The site on this cupin domain-containing protein from Roseibium poses a problem of mixed chemistry. A binder has to cover a greasy helix, fit against neighbouring strands, and satisfy loops that expose backbone groups and charged side chains, paying for any water it strips from them.

Target sequence: MNRPLRRKRTPWFARLTAGILMLLCAATLPGHATEATAIPAEKPDAPTAVTAPASAPSGASYEKVHEVFSGDKTVSGEKITFPQKDASVRAIVVTLEPGEATAWHRHGAPLFAYILQGEVTVFYEGIGEKVFRQGDGVMEAMAVTHQGRNTADGETRILAVFLLGDGRDALVPEDAPAKGPH

Starting minibinder, 69 residues: EVIVSDEDREEFEDYIARHYGIDKKKRSPAFRKLLAKLIEAYKEYRITGDAELFMLKMMLPPVNRDDDN

Predicted starting complex, target first:
Amino acid sequence: MNRPLRRKRTPWFARLTAGILMLLCAATLPGHATEATAIPAEKPDAPTAVTAPASAPSGASYEKVHEVFSGDKTVSGEKITFPQKDASVRAIVVTLEPGEATAWHRHGAPLFAYILQGEVTVFYEGIGEKVFRQGDGVMEAMAVTHQGRNTADGETRILAVFLLGDGRDALVPEDAPAKGPH
Amino acid sequence: EVIVSDEDREEFEDYIARHYGIDKKKRSPAFRKLLAKLIEAYKEYRITGDAELFMLKMMLPPVNRDDDN
Repeated sequence: MNRPLRRKRTPWFARLTAGILMLLCAATLPGHATEATAIPAEKPDAPTAVTAPASAPSGASYEKVHEVFSGDKTVSGEKITFPQKDASVRAIVVTLEPGEATAWHRHGAPLFAYILQGEVTVFYEGIGEKVFRQGDGVMEAMAVTHQGRNTADGETRILAVFLLGDGRDALVPEDAPAKGPH
Repeated sequence: EVIVSDEDREEFEDYIARHYGIDKKKRSPAFRKLLAKLIEAYKEYRITGDAELFMLKMMLPPVNRDDDN
């Protein structure tokens, strides 16, 4: 494969992508943050009832509660690490038309995603693909470059919740893998 | 109204090839559709100054409600 990388200056919009996402994370700190010093009351540790073994699904079957995610690892197996300073949350709803795909990218911060409608197929560099459908929740890859494509016949809508802090970038553009599925 | 230079267009084409992995030499329908969406997002940015929205649209192409492409 011949990729003639002329040593050109960074395109102006690439600088915007990195800087703006960083800036937005910093600028979203509420000026009126009531730290909910939630909890002081020492809530009893939840019931000390028998705990399921660590290898078993932890979601209890109860009609008023539907667990959509539980765990300490991303979909690609990375241990989730939360920011320690300047924590903030950004939640967006992403809409893709049928057949549309994102750019190849990675996330520098934890991202919880929930499929509101439709179906998205995510291709993970070096791993393969995984399909997520309406009702699925996932902690997205953090160090693995990936691309999402709407593989439904209709619109796909995804709630994306970024857990930000420590100057971590929510979205980082990455090169498409040298060899695509074609 | 907003003019997109040949240089800016080439940068968008290079962006698509690099970050979407679509061969710009083939000029496929997918390539052309994505390029049009990015150019439209850039034109909006040039009018509104909303760089955040522009960057989001570069990574997550916008939905076209009345587009029958």

All structures and changes in binding described here were computed, not measured.

At the start, the binder's three helices shared the target helix carrying W12 and F13. Binder helices 1 and 3 also reached the target loops around A103 and P173, and the C-terminal tail lay beside target E97.

### Variant 1: M59V

With M59V, the binder was predicted to bind far more avidly. In helix 3, methionine had made a backbone hydrogen bond with target A103 and rested against A103, H105 and P173. Valine kept the bond and traded P173 for target L171, while binder Y15 picked up P173. A short, beta-branched side chain plausibly filled this spot with less flexibility to lose. This became the working design.

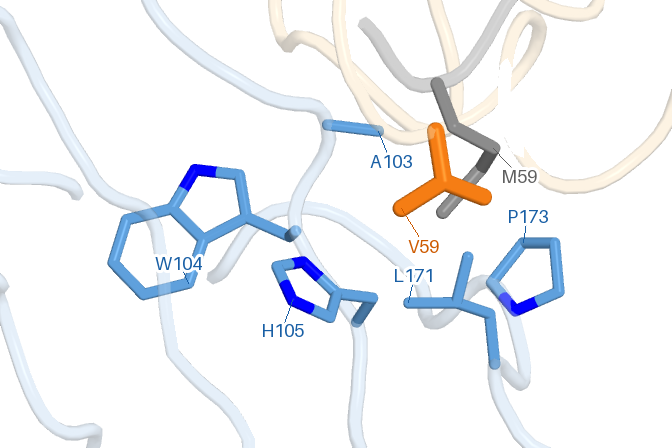
M59V beside target A103, H105, L171 and P173, with the old side chain gray, the new one orange and target residues blue. In every panel, a dashed line is a polar contact in that particular model; some don't hold up in repeat predictions, and the text doesn't count them.

### Variant 2: R65I

Predicted binding went down with R65I. The tail arginine had no lasting target partner, whereas isoleucine leaned against target R149. Elsewhere, binder R18 let go of target R9 and binder F54 left target F13. Those losses may have outweighed the gains, and the mutation was not kept.

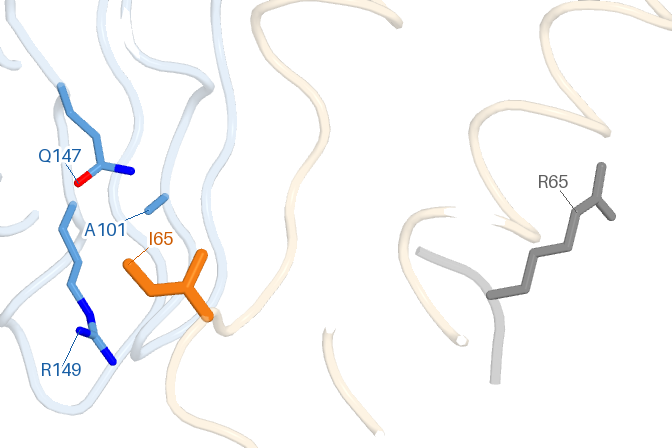
R65I near target A101, Q147 and R149, with the old binder laid onto the new pose.

### Variant 3: Y20R and A51E

The computed change for Y20R with A51E was a decrease in binding. Y20, in helix 1, had covered target T102 and A103, but arginine reached only A103. In helix 3, A51 had grazed target L16, and glutamate found no stable partner. The binder also shifted. Either losing the ring or placing a charge near the greasy helix could have been responsible, and both mutations were dropped.

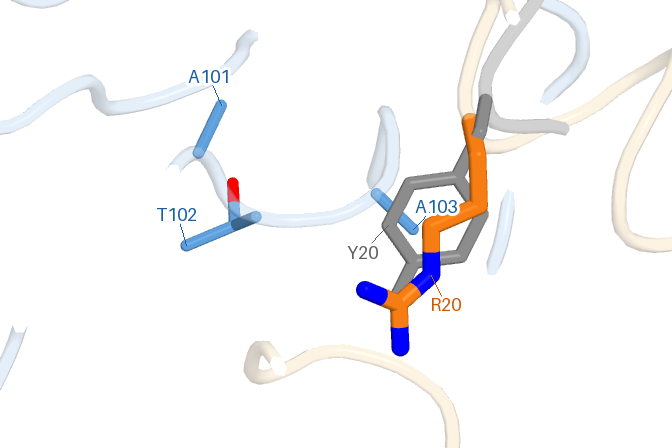
Y20R with target A101, T102 and A103.

### Variant 4: F12M and L60D

With F12M and L60D, the binder was expected to hold the target less tightly. Position 12, in helix 1, switched from target F13 to W12. L60, in helix 3, had nestled among target V94, T102 and L171, and aspartate retained only V94. Burying a carboxylate among mostly nonpolar groups was the likelier cost, though the pairing left that unproven. The working design stood.

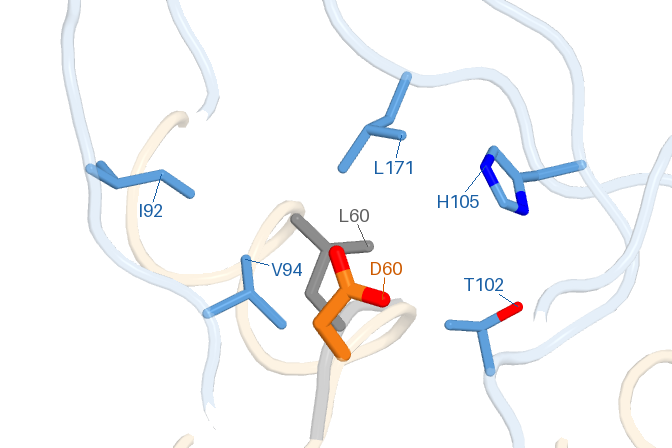
L60D among target I92, V94, T102, H105 and L171.

### Variant 5: P61T

What P61T did to modelled binding was raise it. Just past helix 3, proline had rested on target L96, while threonine only brushed target A101 and T102. The binder settled differently, bringing its F12 and M58 onto target W12 and its M55 onto F13. Since threonine touched so little, the benefit may have come from releasing proline's backbone constraint. P61T joined M59V in the working design.

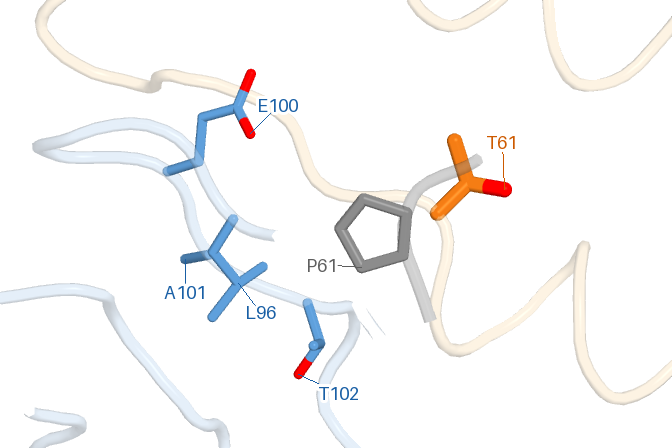
P61T with target L96, E100, A101 and T102.

### Variant 6: Y42L

For Y42L, the prediction was a decrease in binding. The helix 2 tyrosine had no persistent target contact in the working design, and leucine gained one with target W12. However, binder E11 and F12 both lost W12, and binder Y15 lost target P173. Tyrosine may have helped hold the binder's helices in position, and it was retained.

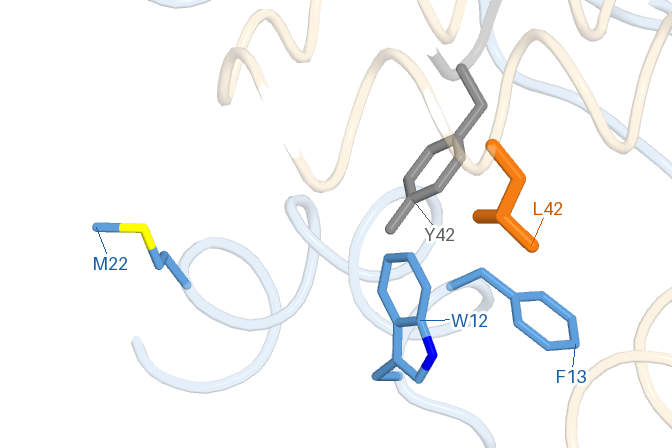
Y42L near target W12, F13 and M22.

### Variant 7: V63Y

With V63Y, the modelled binder bound less avidly. Either residue at this tail position made a backbone hydrogen bond with target A101, so the ring added no contact of its own. The binder moved, losing the salt bridge from its D50 to target R90 and the packing of its Y15 against P173. Accommodating the extra bulk probably disturbed the wider fit. Valine stayed.

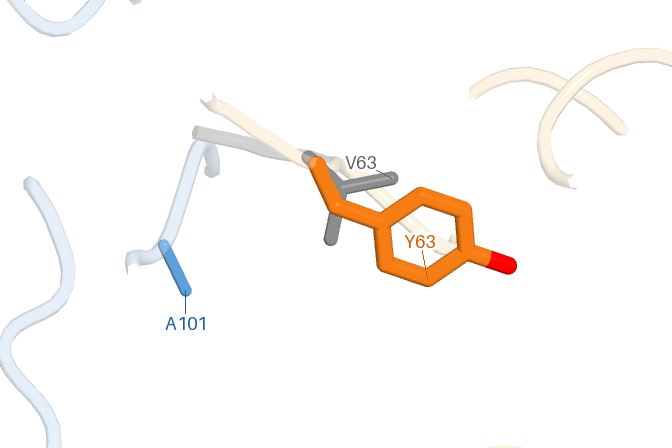
V63Y beside target A101.

### Variant 8: Y20I

Predicted binding fell sharply with Y20I. Tyrosine had spanned target T102 and A103 from helix 1, and isoleucine, like arginine earlier, touched only A103. The salt bridge between binder D66 and target R149 also disappeared. Hydrophobicity alone seemed insufficient here, perhaps because lying along this loop took the reach and flat face of a ring. The working design kept Y20.

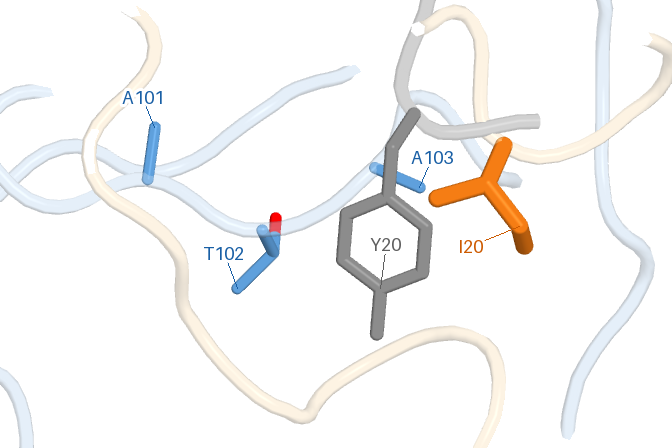
Y20I with target A101, T102 and A103.

### Variant 9: N64H

The computed effect of N64H on binding was essentially none. Asparagine and histidine both skimmed target P98, G99 and E100 from the tail, suggesting a peripheral position that asked little of its side chain. The D66 salt bridge to target R149 was lost here too, so its loss alone was unlikely to explain Y20I. N64H was not carried forward.

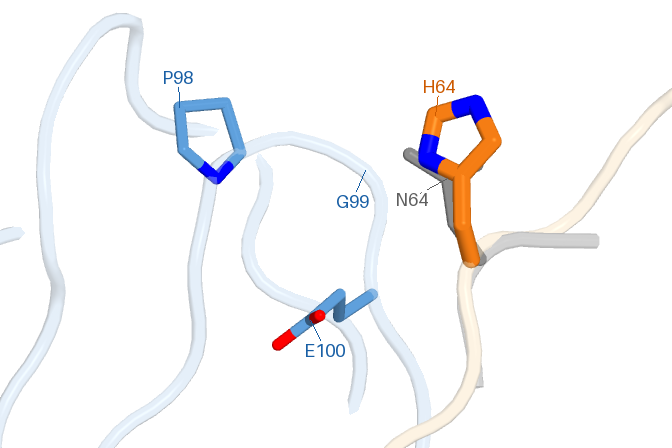
N64H beside target P98, G99 and E100.

### Variant 10: L56I and R65I

With L56I and R65I together, the binder was predicted to grip more tightly. In helix 3, L56 had touched target R90, I92, F162 and L171, and isoleucine kept just F162 and L171. Binder R65 by now sat close to target R149, and isoleucine replaced that like-charge pairing with packing against R149 and A101.

Relief of repulsion could explain the contrast with variant 2, where R65 had shown no such pairing. However, L56I was never tried alone, so neither mutation could take the credit. Both entered the working design.

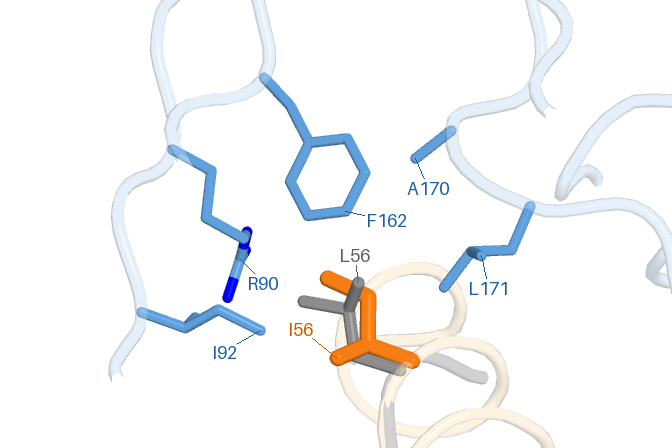
L56I among target R90, I92, F162 and L171.

### Variant 11: Y45V and A51Y

Modelled binding went down with Y45V and A51Y. Y45 in helix 2 and A51 in helix 3 had each lightly touched target L16. Valine lost that touch and the new tyrosine settled on L16, while binder F54 came away from target W12 and L16. The added ring may have displaced a more useful one, though shrinking position 45 could also have mattered. Neither was kept.

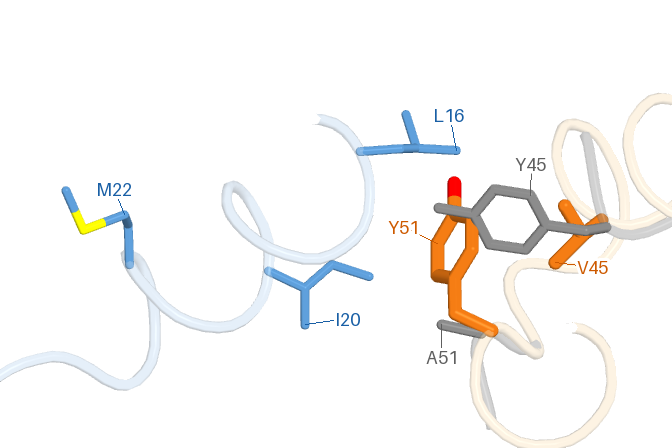
A51Y and Y45V near target L16, I20 and M22.

### Variant 12: E11L and R18H

For E11L with R18H, both in helix 1, the prediction was no real change in binding. Leucine gave up the contact glutamate had made with target F13. Histidine lost arginine's packing and salt bridge with target D175 but preserved the backbone hydrogen bond to A176. The bridge may have been worth little, or new helix 2 contacts with target L16 and T17 may have compensated. The working design was unchanged.

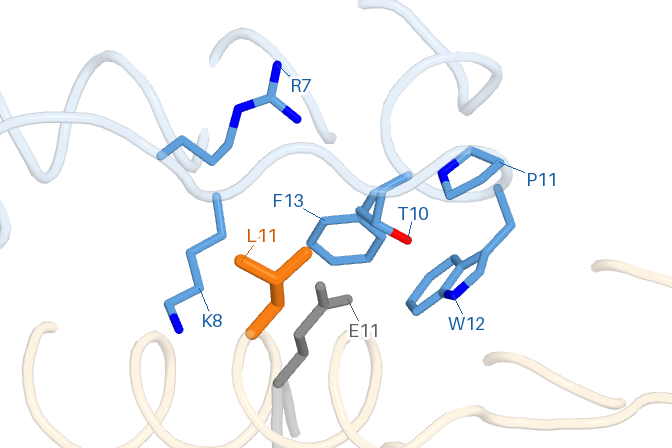
E11L near target T10, P11, W12 and F13.

### Variant 13: Y45W and V59R

With Y45W and V59R, the binder was expected to bind less avidly. Tryptophan made fuller contact with target L16, and arginine kept valine's backbone bond to target A103 and its packing against H105, L171 and P173, so the local contacts did not explain the drop. Nearby, binder Y15 and H19 lost target P173, and H19 lost its hydrogen bond to the E174 backbone. A long, charged residue at 59 may have crowded them, although its effect was not isolated. Both were dropped.

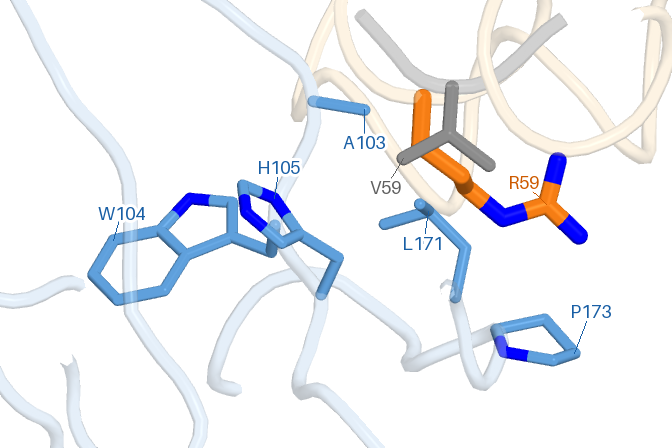
V59R among target A103, H105, L171 and P173.

### Variant 14: F12I

Predicted binding stayed put with F12I. From helix 1, phenylalanine had contacted target W12 and F13, whereas isoleucine held only W12. A smaller hydrophobe apparently sufficed, perhaps because other binder residues still covered F13. The working design retained F12.

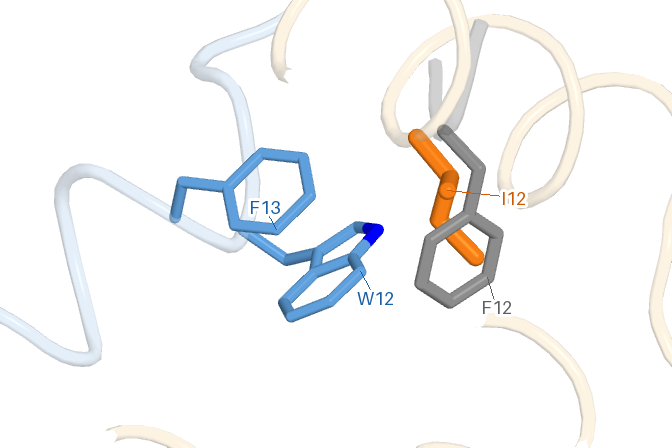
F12I beside target W12 and F13.

### Variant 15: V59T and V63S

The modelled change in binding for V59T with V63S was negligible. Threonine, close to valine in shape, kept the backbone bond to target A103 and the packing against H105 and L171, though not P173. Serine preserved the tail's bond to target A101, as suited an interaction made through the main chain. Neither was carried forward.

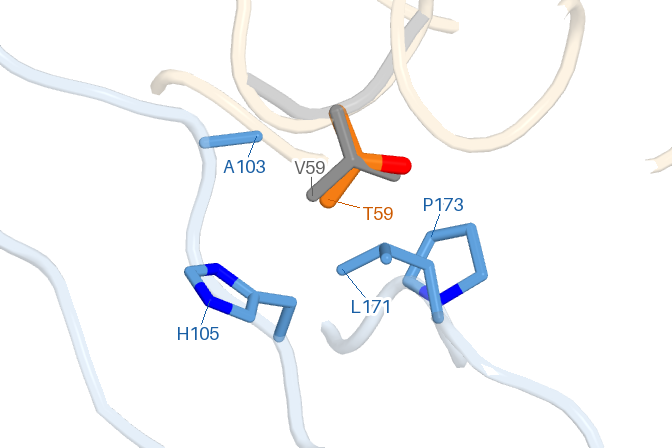
V59T with target A103, H105, L171 and P173.

### Variant 16: V59I and N64D

With V59I and N64D, the binder was predicted to bind much as before. Isoleucine retained valine's contacts and added target V172, while aspartate in the tail only skirted target G99 and E100. Another beta-branched residue thus appeared acceptable at 59, but the pair brought no clear gain and was not kept.

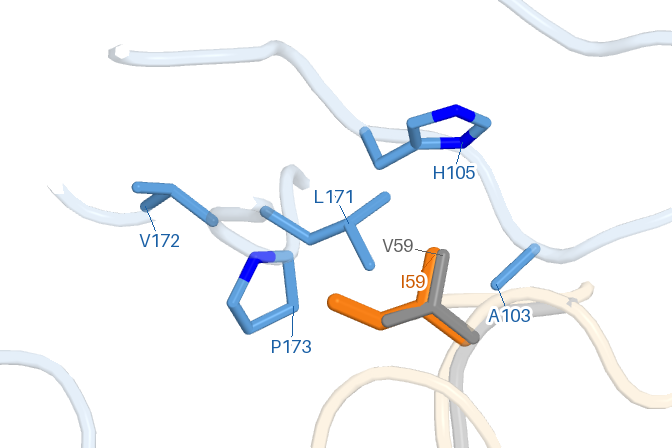
V59I with target A103, H105, L171, V172 and P173.

### The best design and what the target wants

The best design combined L56I, M59V, P61T and R65I, and its predicted binding was far stronger than that of the start.

Final sequence: EVIVSDEDREEFEDYIARHYGIDKKKRSPAFRKLLAKLIEAYKEYRITGDAELFMIKMVLTPVNIDDDN

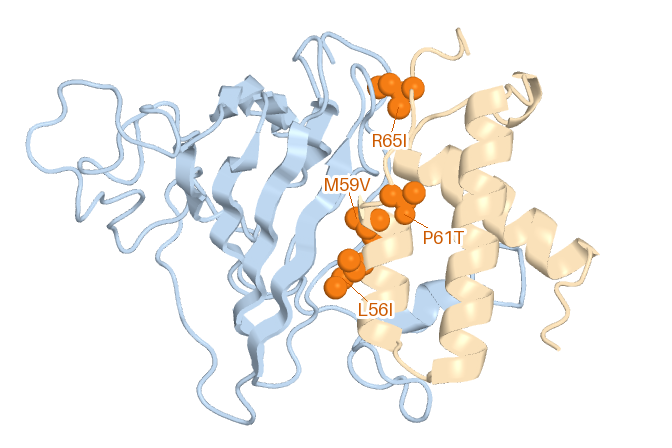
The whole final complex, with the target pale blue, the binder pale orange and side chains that differ from the start as orange spheres.

The predictions favored a compact, largely nonpolar centre. Binder position 59 did well with valine against target H105, L171 and P173, and similarly branched threonine and isoleucine were tolerated in paired variants. Beside it, binder I56 and L60 covered target F162, L171 and V94, while position 20 favored tyrosine across T102 and A103. Binder F12, Y15, Y42, F54, M55 and M58 supplied hydrophobic cover for the target helix.

Backbone hydrogen bonds from binder positions 18, 19, 59 and 63 secured the target loops, and acidic D50, E52 and D66 met target R90 and R149. In the tail, the predictions preferred threonine to proline at 61, and favored isoleucine at 65 only in the design that also had T61 and I56. They weighed against replacing Y20, swapping Y42 for leucine, and putting long side chains at 59 or a bulky ring at 63. On the weaker evidence of paired mutations, they also disfavored new charges at 20, 51, 59 and 60.